# Mutating a nanobody against a bacterial SpoIIAA-like protein

The starting design was a 124-residue nanobody for which no pose on its target, a bacterial SpoIIAA-like protein, could be predicted with confidence. All structures and binding changes described here were computed from modelled interfaces, and none was measured.

Target sequence: MTTVLQFEFGKVEIFDFYIVTTMKEGIIVIPEYNNELINVANKYFKNKPFAYITNRVNSYSVDPKIYIETSKIKNLVAFAVVTKEAINMSNVEVEKIFLKKPFQQFETLDEAIYWAKHIIKDTTVA

Starting nanobody: QVQLVESGGGLVQAGGSLRLSCAASRRGYVIMSTAWFRQAPGKEREFVAKIDLYNDKTTYGDSVKGRFTISRDNAEYLVYLQMDSLKPEDTAVYYCAADLEPGYYSGGGGYTYWGQGTQVTVSS

Folding the sequences together gives this model.
């Protein structure tokens, strides 16, 4: 069952082992938004490992300090960015510096979901 | 680190068959695409076949299409190249290669991890 949550910054779609976020056009993602991610993790995943996939179909800015708090979410085990734009690739490399989780960029959701599934599988077995 | 080990090479007569295997050992890495390449003496390395592991899409070089089949084991990290109707021209060292960052330009010529190769010799 897929649940869709609407927030001021965009939407979050909840799946069995991952979430997909889509940020609104022009938003600035600030560290305070991490409170909503913590609530989602607690409510929908509790202690189960899950992955965060951000589908960057809109233009928006990220304050990379948000990833300091995101790194503290114990059952968040993988972070994926989905984008087809080359400019976003260099931005992702800066974001990787701040996030202490497996962090990778993909062109499609299918790639990101496959990657996240196998990261979770490795984490669960360990 | 990703390590790739090919097996299944050998000597076979023209018209025969061989099956190559690529076994991957990895820690903390997810292989997104696996490919086979080959290199005959005095020739440039030639693309043979590729499988995208996230959707099982396969791609073949023109010289092997219809004769070779790339596949994978459901138990993960094993990729096969079934080679049928072998010709002397198929004689080469066959290499398995892996890509952790799928897709576009950098994946085609930029496979990061390579096996040591296995010799296939097709006699007439």
């Amino acid at each position: 069952m897929t649940t869709v949550l609407q927030f001021e910054f965009g939407k979050v779609e909840i799946f069995d082992f991952y979430i997909v976020t889509t940020m609104k056009e022009g938003i600035i993602v600030i560290p305070e938004y991490n409170n909503e991610l913590i609530n989602v993790a607690n409510k929908y995943f509790k202690n189960k490992p899950f992955a965060y996939i951000t589908n960057r179909v809109n233009s928006y800015s990220v304050d990379p300090k948000i990833y300091i708090e995101t790194s503290k979410i114990k059952n968040l085990v993988a972070f994926a960015v989905v984008t087809k734009e080359a400019i976003n690739m260099s931005n992702v490399e800066v974001e990787k510096i701040f996030l202490k989780k497996p962090f990778q960029q993909f062109e499609t959701l299918d790639e990101a979901i496959y990657w996240a599934k196998h990261i979770i599988k490795d984490t669960t077995v360990a | 680190q990703v390590q790739l080990v090919e097996s299944g090479g050998g000597l076979v007569q023209a018209g025969g068959s061989l099956r190559l295997s690529c076994a991957a050992s990895r820690r903390g890495y997810v292989i997104m695409s696996t490919a086979w390449f080959r290199q005959a003496p005095g020739k440039e390395r030639e693309f043979v076949a590729k499988i995208d592991l996230y959707n099982d899409k396969t791609t073949y070089g023109d010289s092997v299409k219809g004769r070779f089949t790339i596949s994978r084991d459901n138990a993960e990290y094993l990729v096969y190249l079934q080679m049928d109707s072998l010709k002397p021209e198929d004689t080469a060292v066959y290499y398995c290669a892996a890509d952790l960052e799928p897709g576009y330009y950098s994946g085609g010529g930029g496979y990061t991890y390579w096996g040591q190769g296995t010799q296939v010799t097709v006699s007439s």

Residues are numbered sequentially along each chain, without an antibody numbering scheme. Each design was made from, and compared with, the current lead, initially the starting nanobody.

## Leu53His

Leu53, in the binder's CDR2, had no assignable contacts. With histidine there, the design scored below the start. Its pose was also uncertain, leaving no structural explanation.

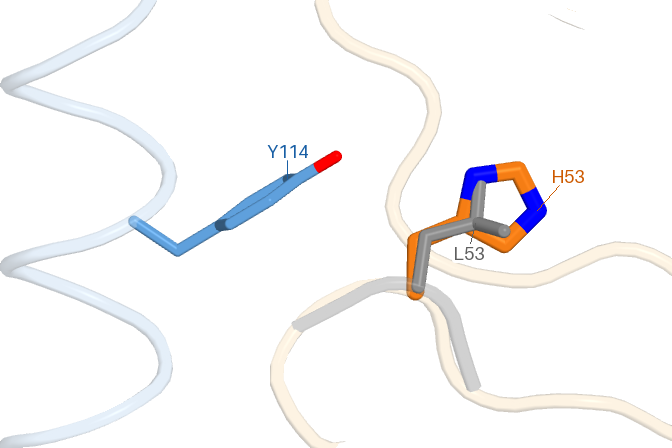
Leu53His beside target Tyr114, with the old side chain gray, the new one orange and target residues blue. Here and below, any dashes link polar atoms that lie close in one sampled model; the discussion ignores those that don't recur across predictions.

## Tyr104Ile

The binder's Tyr104, in CDR3, likewise had no known partner. Replacing its ring with isoleucine was predicted to diminish binding. No reliable pose emerged to show why.

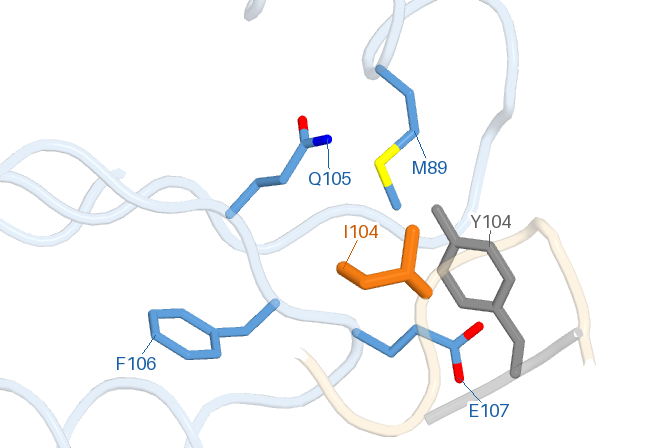
Tyr104Ile near target Met89, Gln105, Phe106 and Glu107, with the old binder laid onto the new pose.

## Val30Met

The contacts of Val30, in the binder's CDR1, were equally undefined. The longer methionine scored below valine, again without a trustworthy pose, and the start remained the current lead.

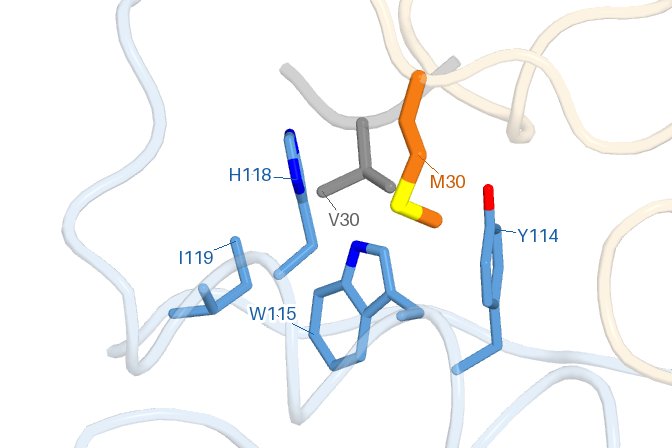
Val30Met with target Tyr114, Trp115, His118 and Ile119.

## Glu101Arg, Gly103Leu and Tyr104Arg

Three CDR3 residues without established contacts changed together. The combination was predicted to boost binding and became the current lead.

A pose could now be described. The binder's Arg104 formed salt bridges with target Glu107 and Glu111, Arg101 grazed target Gln104, and Leu103 made no lasting contact. Added positive charge may have suited this acidic surface, but the comparison could not single out any mutation.

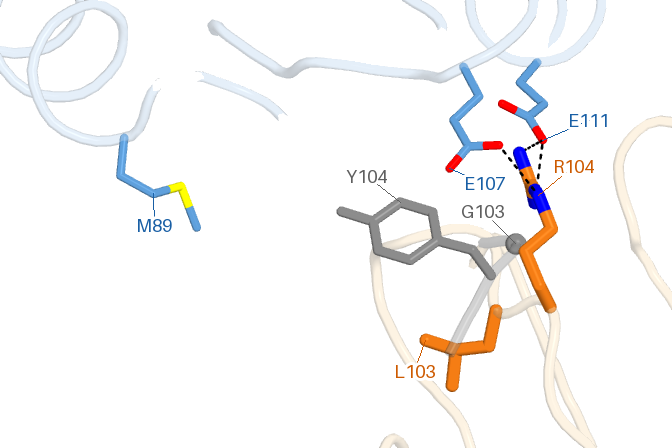
Tyr104Arg and Gly103Leu with target Met89, Glu107 and Glu111.

## Gly28Lys, Tyr54Lys and Leu100Lys

In the current lead, Gly28 of CDR1 brushed target Asp122, and Leu100 of CDR3 made a backbone hydrogen bond to target Gln104. Tyr54 of CDR2 lay against target Asp110, Glu111 and Tyr114, hydrogen-bonding to Glu111.

With lysine at all three positions, the design scored below the current lead, and its pose became uncertain. Nearby acidic residues were apparently not enough to make these charges useful, although the responsible mutation could not be identified.

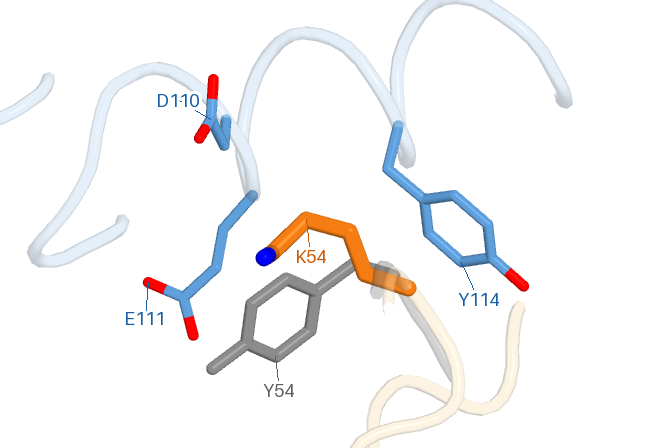
Tyr54Lys with target Asp110, Glu111 and Tyr114.

## Tyr54Val

This mutation removed the ring and hydroxyl with which the binder's Tyr54 met target Asp110, Glu111 and Tyr114. Predicted binding was essentially unchanged, and tyrosine was kept. Valine packed against the same residues, though the hydrogen bond to Glu111 disappeared, as did the contact between the binder's Leu53 and target Tyr114. Neither ring nor bond seemed essential.

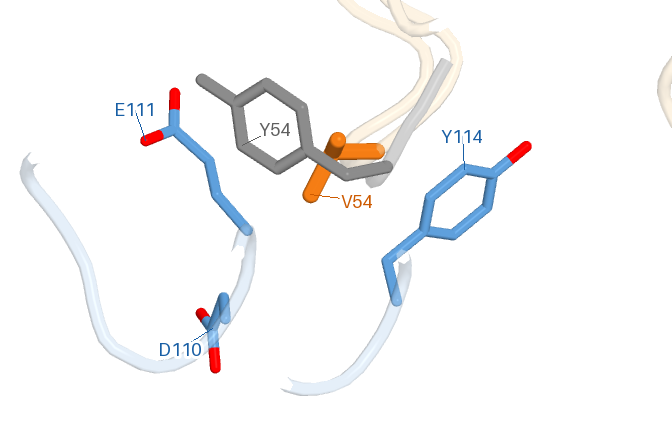
Tyr54Val with target Asp110, Glu111 and Tyr114.

## Gly28Asn, Ile31Phe and Met32Leu

In the binder's CDR1, Gly28 and Ile31 only skimmed target Asp122 and Tyr114, respectively, whereas Met32 nestled against target Phe106, Glu111, Tyr114 and Trp115. Mutating all three was predicted to diminish binding greatly.

No dependable pose remained. Branched leucine may have fitted the aromatic patch less well than flexible methionine, but the bulky phenylalanine or the loss of glycine could also have been responsible.

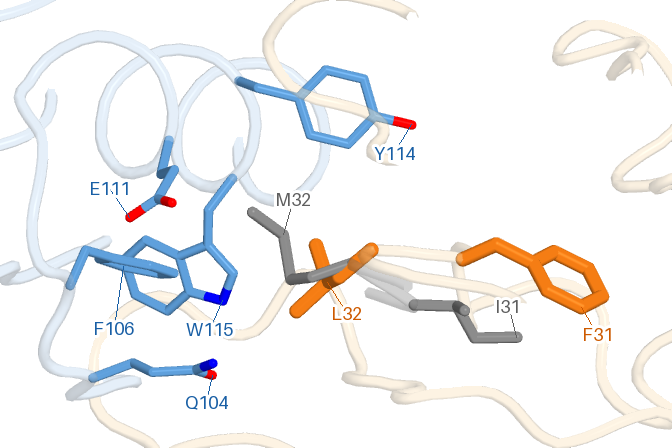
Met32Leu and Ile31Phe near target Phe106, Glu111, Tyr114 and Trp115, with the variant laid onto the earlier pose.

## Tyr54Asp

Aspartate replaced the binder's Tyr54, which rested on target Asp110, Glu111 and Tyr114. The design scored far below the current lead and could not be placed reliably. Since the small, neutral valine had been tolerated, repulsion from the two target carboxylates was a likelier cause than loss of the ring.

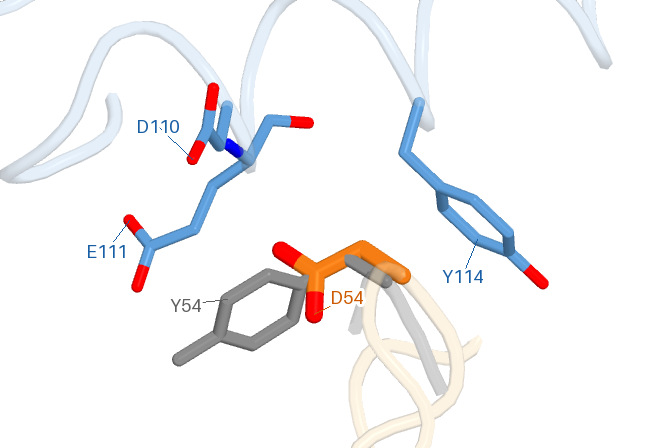
Tyr54Asp near target Asp110, Glu111 and Tyr114, with the variant laid onto the earlier pose.

## Tyr54His

Histidine offered a smaller ring for the same contacts with target Asp110, Glu111 and Tyr114. It scored about level with tyrosine and was not adopted. The packing survived in a shifted pose, without the hydrogen bond to Glu111 or the one from the binder's Leu100 backbone to target Gln104. The position appeared to accept varied, largely uncharged side chains.

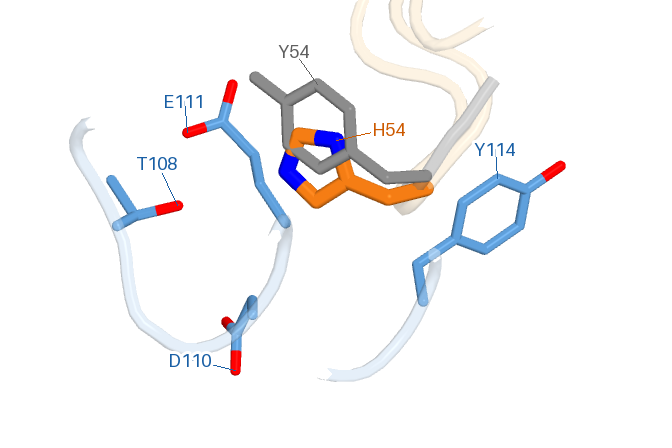
Tyr54His with target Thr108, Asp110, Glu111 and Tyr114.

## Leu100Arg

The binder's Leu100 engaged target Gln104 through its backbone. Arginine left predicted binding about where it was, so leucine stayed. The same hydrogen bond formed, as might be expected of a contact that does not use the side chain.

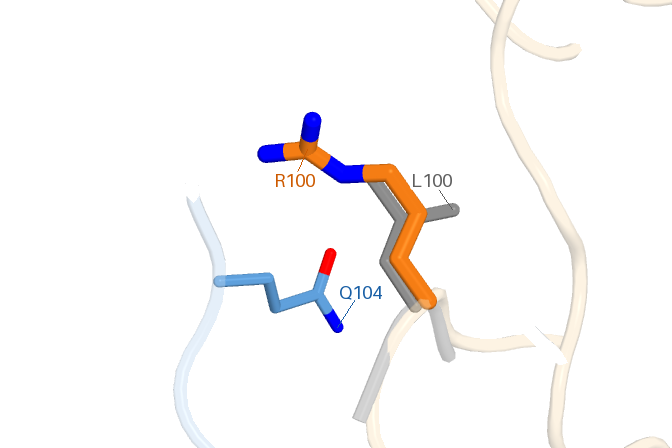
Leu100Arg with target Gln104.

## Arg104Tyr

Restoring the binder's original tyrosine removed the arginine that paired with target Glu107 and Glu111. This design scored above the current lead and replaced it.

The pose shifted, and Tyr104 lay against target Lys100, Lys101 and Pro102, with a backbone hydrogen bond to target Gln104. The binder's Arg101 gained packing on target Phe106 and Trp115, and its Pro102 backbone bonded to Gln104. Binder Val30 left target Ile119, while binder Tyr54 and Leu100 lost their hydrogen bonds.

The new CDR3 packing probably outweighed these losses. The salt bridges had proved dispensable: Arg101 and Leu103, now the only differences from the start, together sufficed for a predicted gain.

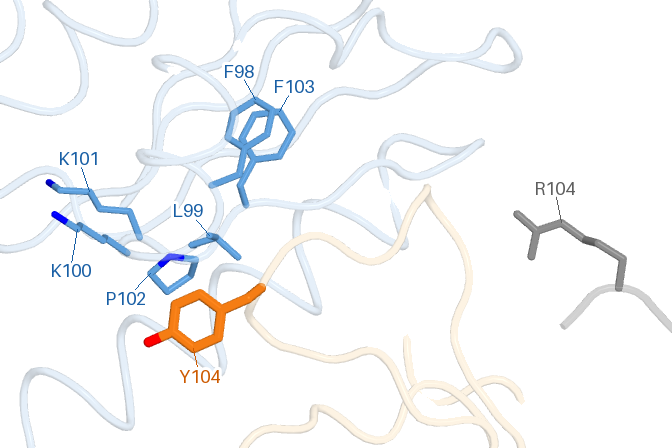
Arg104Tyr near target Lys100, Lys101, Pro102 and Phe103, with the old binder laid onto the new pose.

## Leu53Met

The binder's Leu53 packed against target Tyr114. Methionine made no appreciable difference to predicted binding and was not retained. It kept that contact while the pose moved, and CDR3 gained contacts with target His118 and Asp122 but lost one with Trp115. Either hydrophobic side chain seemed adequate beside the tyrosine ring.

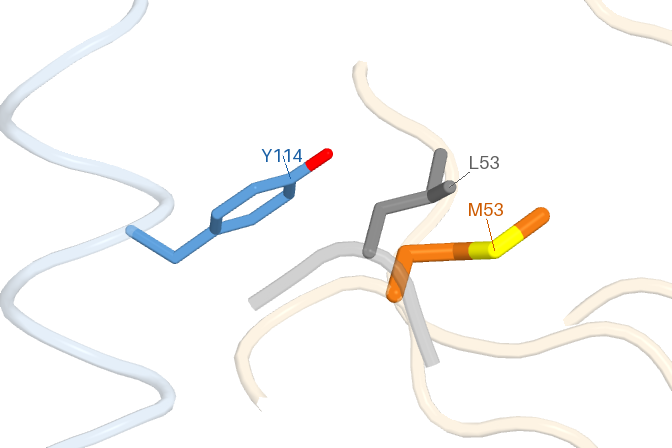
Leu53Met with target Tyr114.

## Asp99Tyr

Asp99, in the binder's CDR3, had no persistent contact with the target. Tyrosine was predicted to boost binding, and this design became the current lead.

Tyr99 made no stable contact either. Elsewhere, the binder's Asn55 reached target Asp110, its Leu103 reached target His118, and its Arg101 exchanged packing on target Gln104 for a hydrogen bond. Binder Val30 and Arg101 both left target Trp115. The contacts gave no direct explanation, though altered loop shape or the removal of negative charge may have helped.

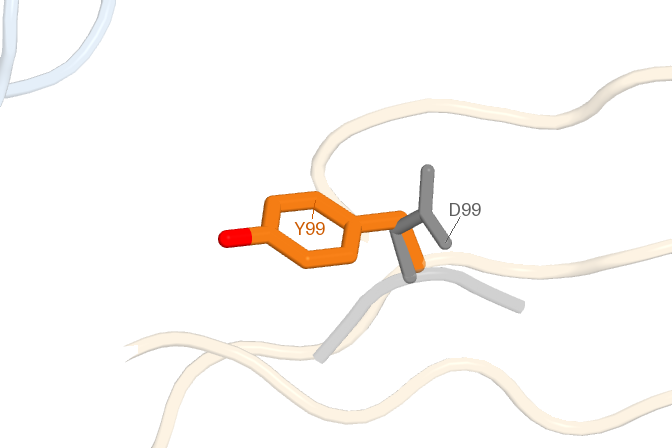
Asp99Tyr, with no target residue close enough to be drawn.

## Arg101Val and Gly107Leu

The binder's Arg101 hydrogen-bonded to target Gln104 and the Gln105 backbone, and packed on Phe106. The binder's Gly107 made backbone hydrogen bonds with target Phe103 and Gln104. Mutated together, they gave a design that scored above the current lead and succeeded it.

Val101 packed against target Gln104, Phe106 and Trp115, while Leu107 lightly touched target Glu93, Lys96 and Ile97. The binder's Ser106 gained backbone hydrogen bonds to target Lys96 and Gln104, and its Met32 gained packing on Phe106, although Asn55 left target Asp110. A compact hydrophobic residue plausibly suited the aromatic patch, but neither mutation was tested alone.

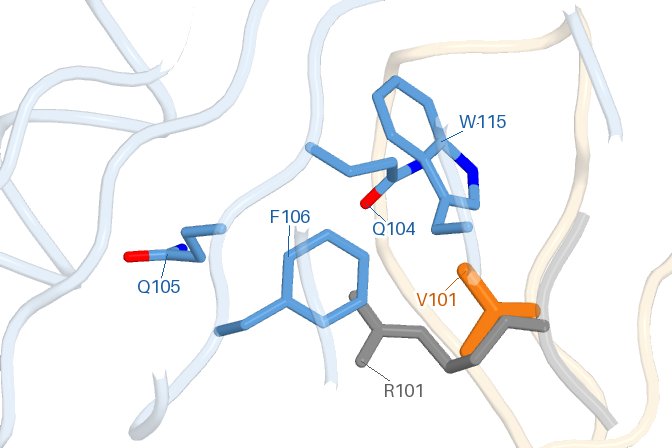
Arg101Val with target Gln104, Gln105, Phe106 and Trp115.

## Val30Gln

The binder's Val30 now sat against target Tyr114, Trp115 and His118. Glutamine was predicted to diminish binding and was not kept.

It hydrogen-bonded to Tyr114 and still packed on Tyr114 and His118, but no longer on Trp115. Other contacts rearranged, and the binder's Tyr104 lost its hold on target Asp122. Given the earlier methionine result, this position may prefer a short, branched side chain.

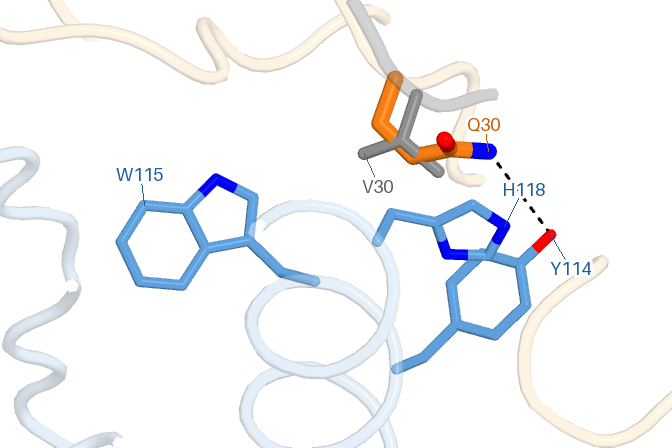
Val30Gln with target Tyr114, Trp115 and His118.

## The final design

The best design overall carried Asp99Tyr, Glu101Val, Gly103Leu and Gly107Leu, all in CDR3. It scored far above the start and had a confidently predicted interface.

Final nanobody: QVQLVESGGGLVQAGGSLRLSCAASRRGYVIMSTAWFRQAPGKEREFVAKIDLYNDKTTYGDSVKGRFTISRDNAEYLVYLQMDSLKPEDTAVYYCAAYLVPLYYSLGGGYTYWGQGTQVTVSS

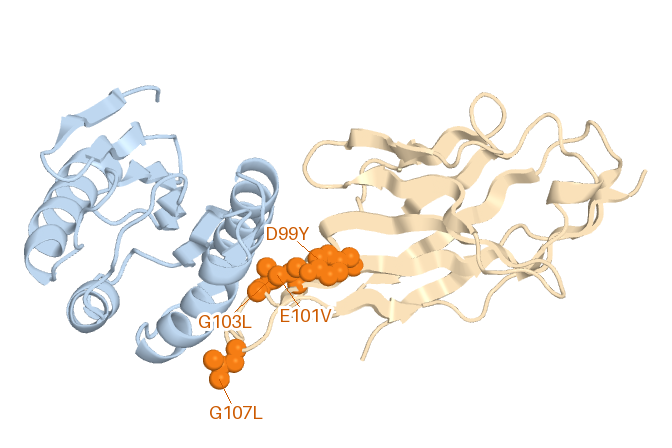
The final complex, with the target pale blue, the binder pale orange and side chains that differ from the start as orange spheres.

## What the target wants from a binder

The predictions favored covering the target's helical face from Asp110 to Asp122, especially Tyr114, Trp115 and His118, together with strand residues Gln104 and Phe106. Hydrophobic binder side chains supplied much of this cover: compact valines at 30 and 101, methionine at 32, leucine or methionine at 53, and leucine at 103 against target His118 and Ile119. Binder position 54 accepted tyrosine, valine or histidine.

Polar contacts completed the modelled interface. The binder's Tyr104 hydrogen-bonded to target Asp122, and its framework Glu76 to target Tyr114 and His118. CDR3 residues 105, 106 and 108 made hydrogen bonds, largely through the backbone, to target Glu93, Lys96, Lys101, Phe103 and Gln104. Tyrosine was preferred to aspartate at binder position 99, apparently indirectly.

The predictions argued most strongly against an acidic residue at binder position 54 and against the combined changes at 28, 31 and 32. They also disfavored longer side chains at 30, histidine at 53, isoleucine at 104 and the three lysines introduced together. An extra salt bridge or hydrogen bond was not, by itself, a reliable sign of better predicted binding.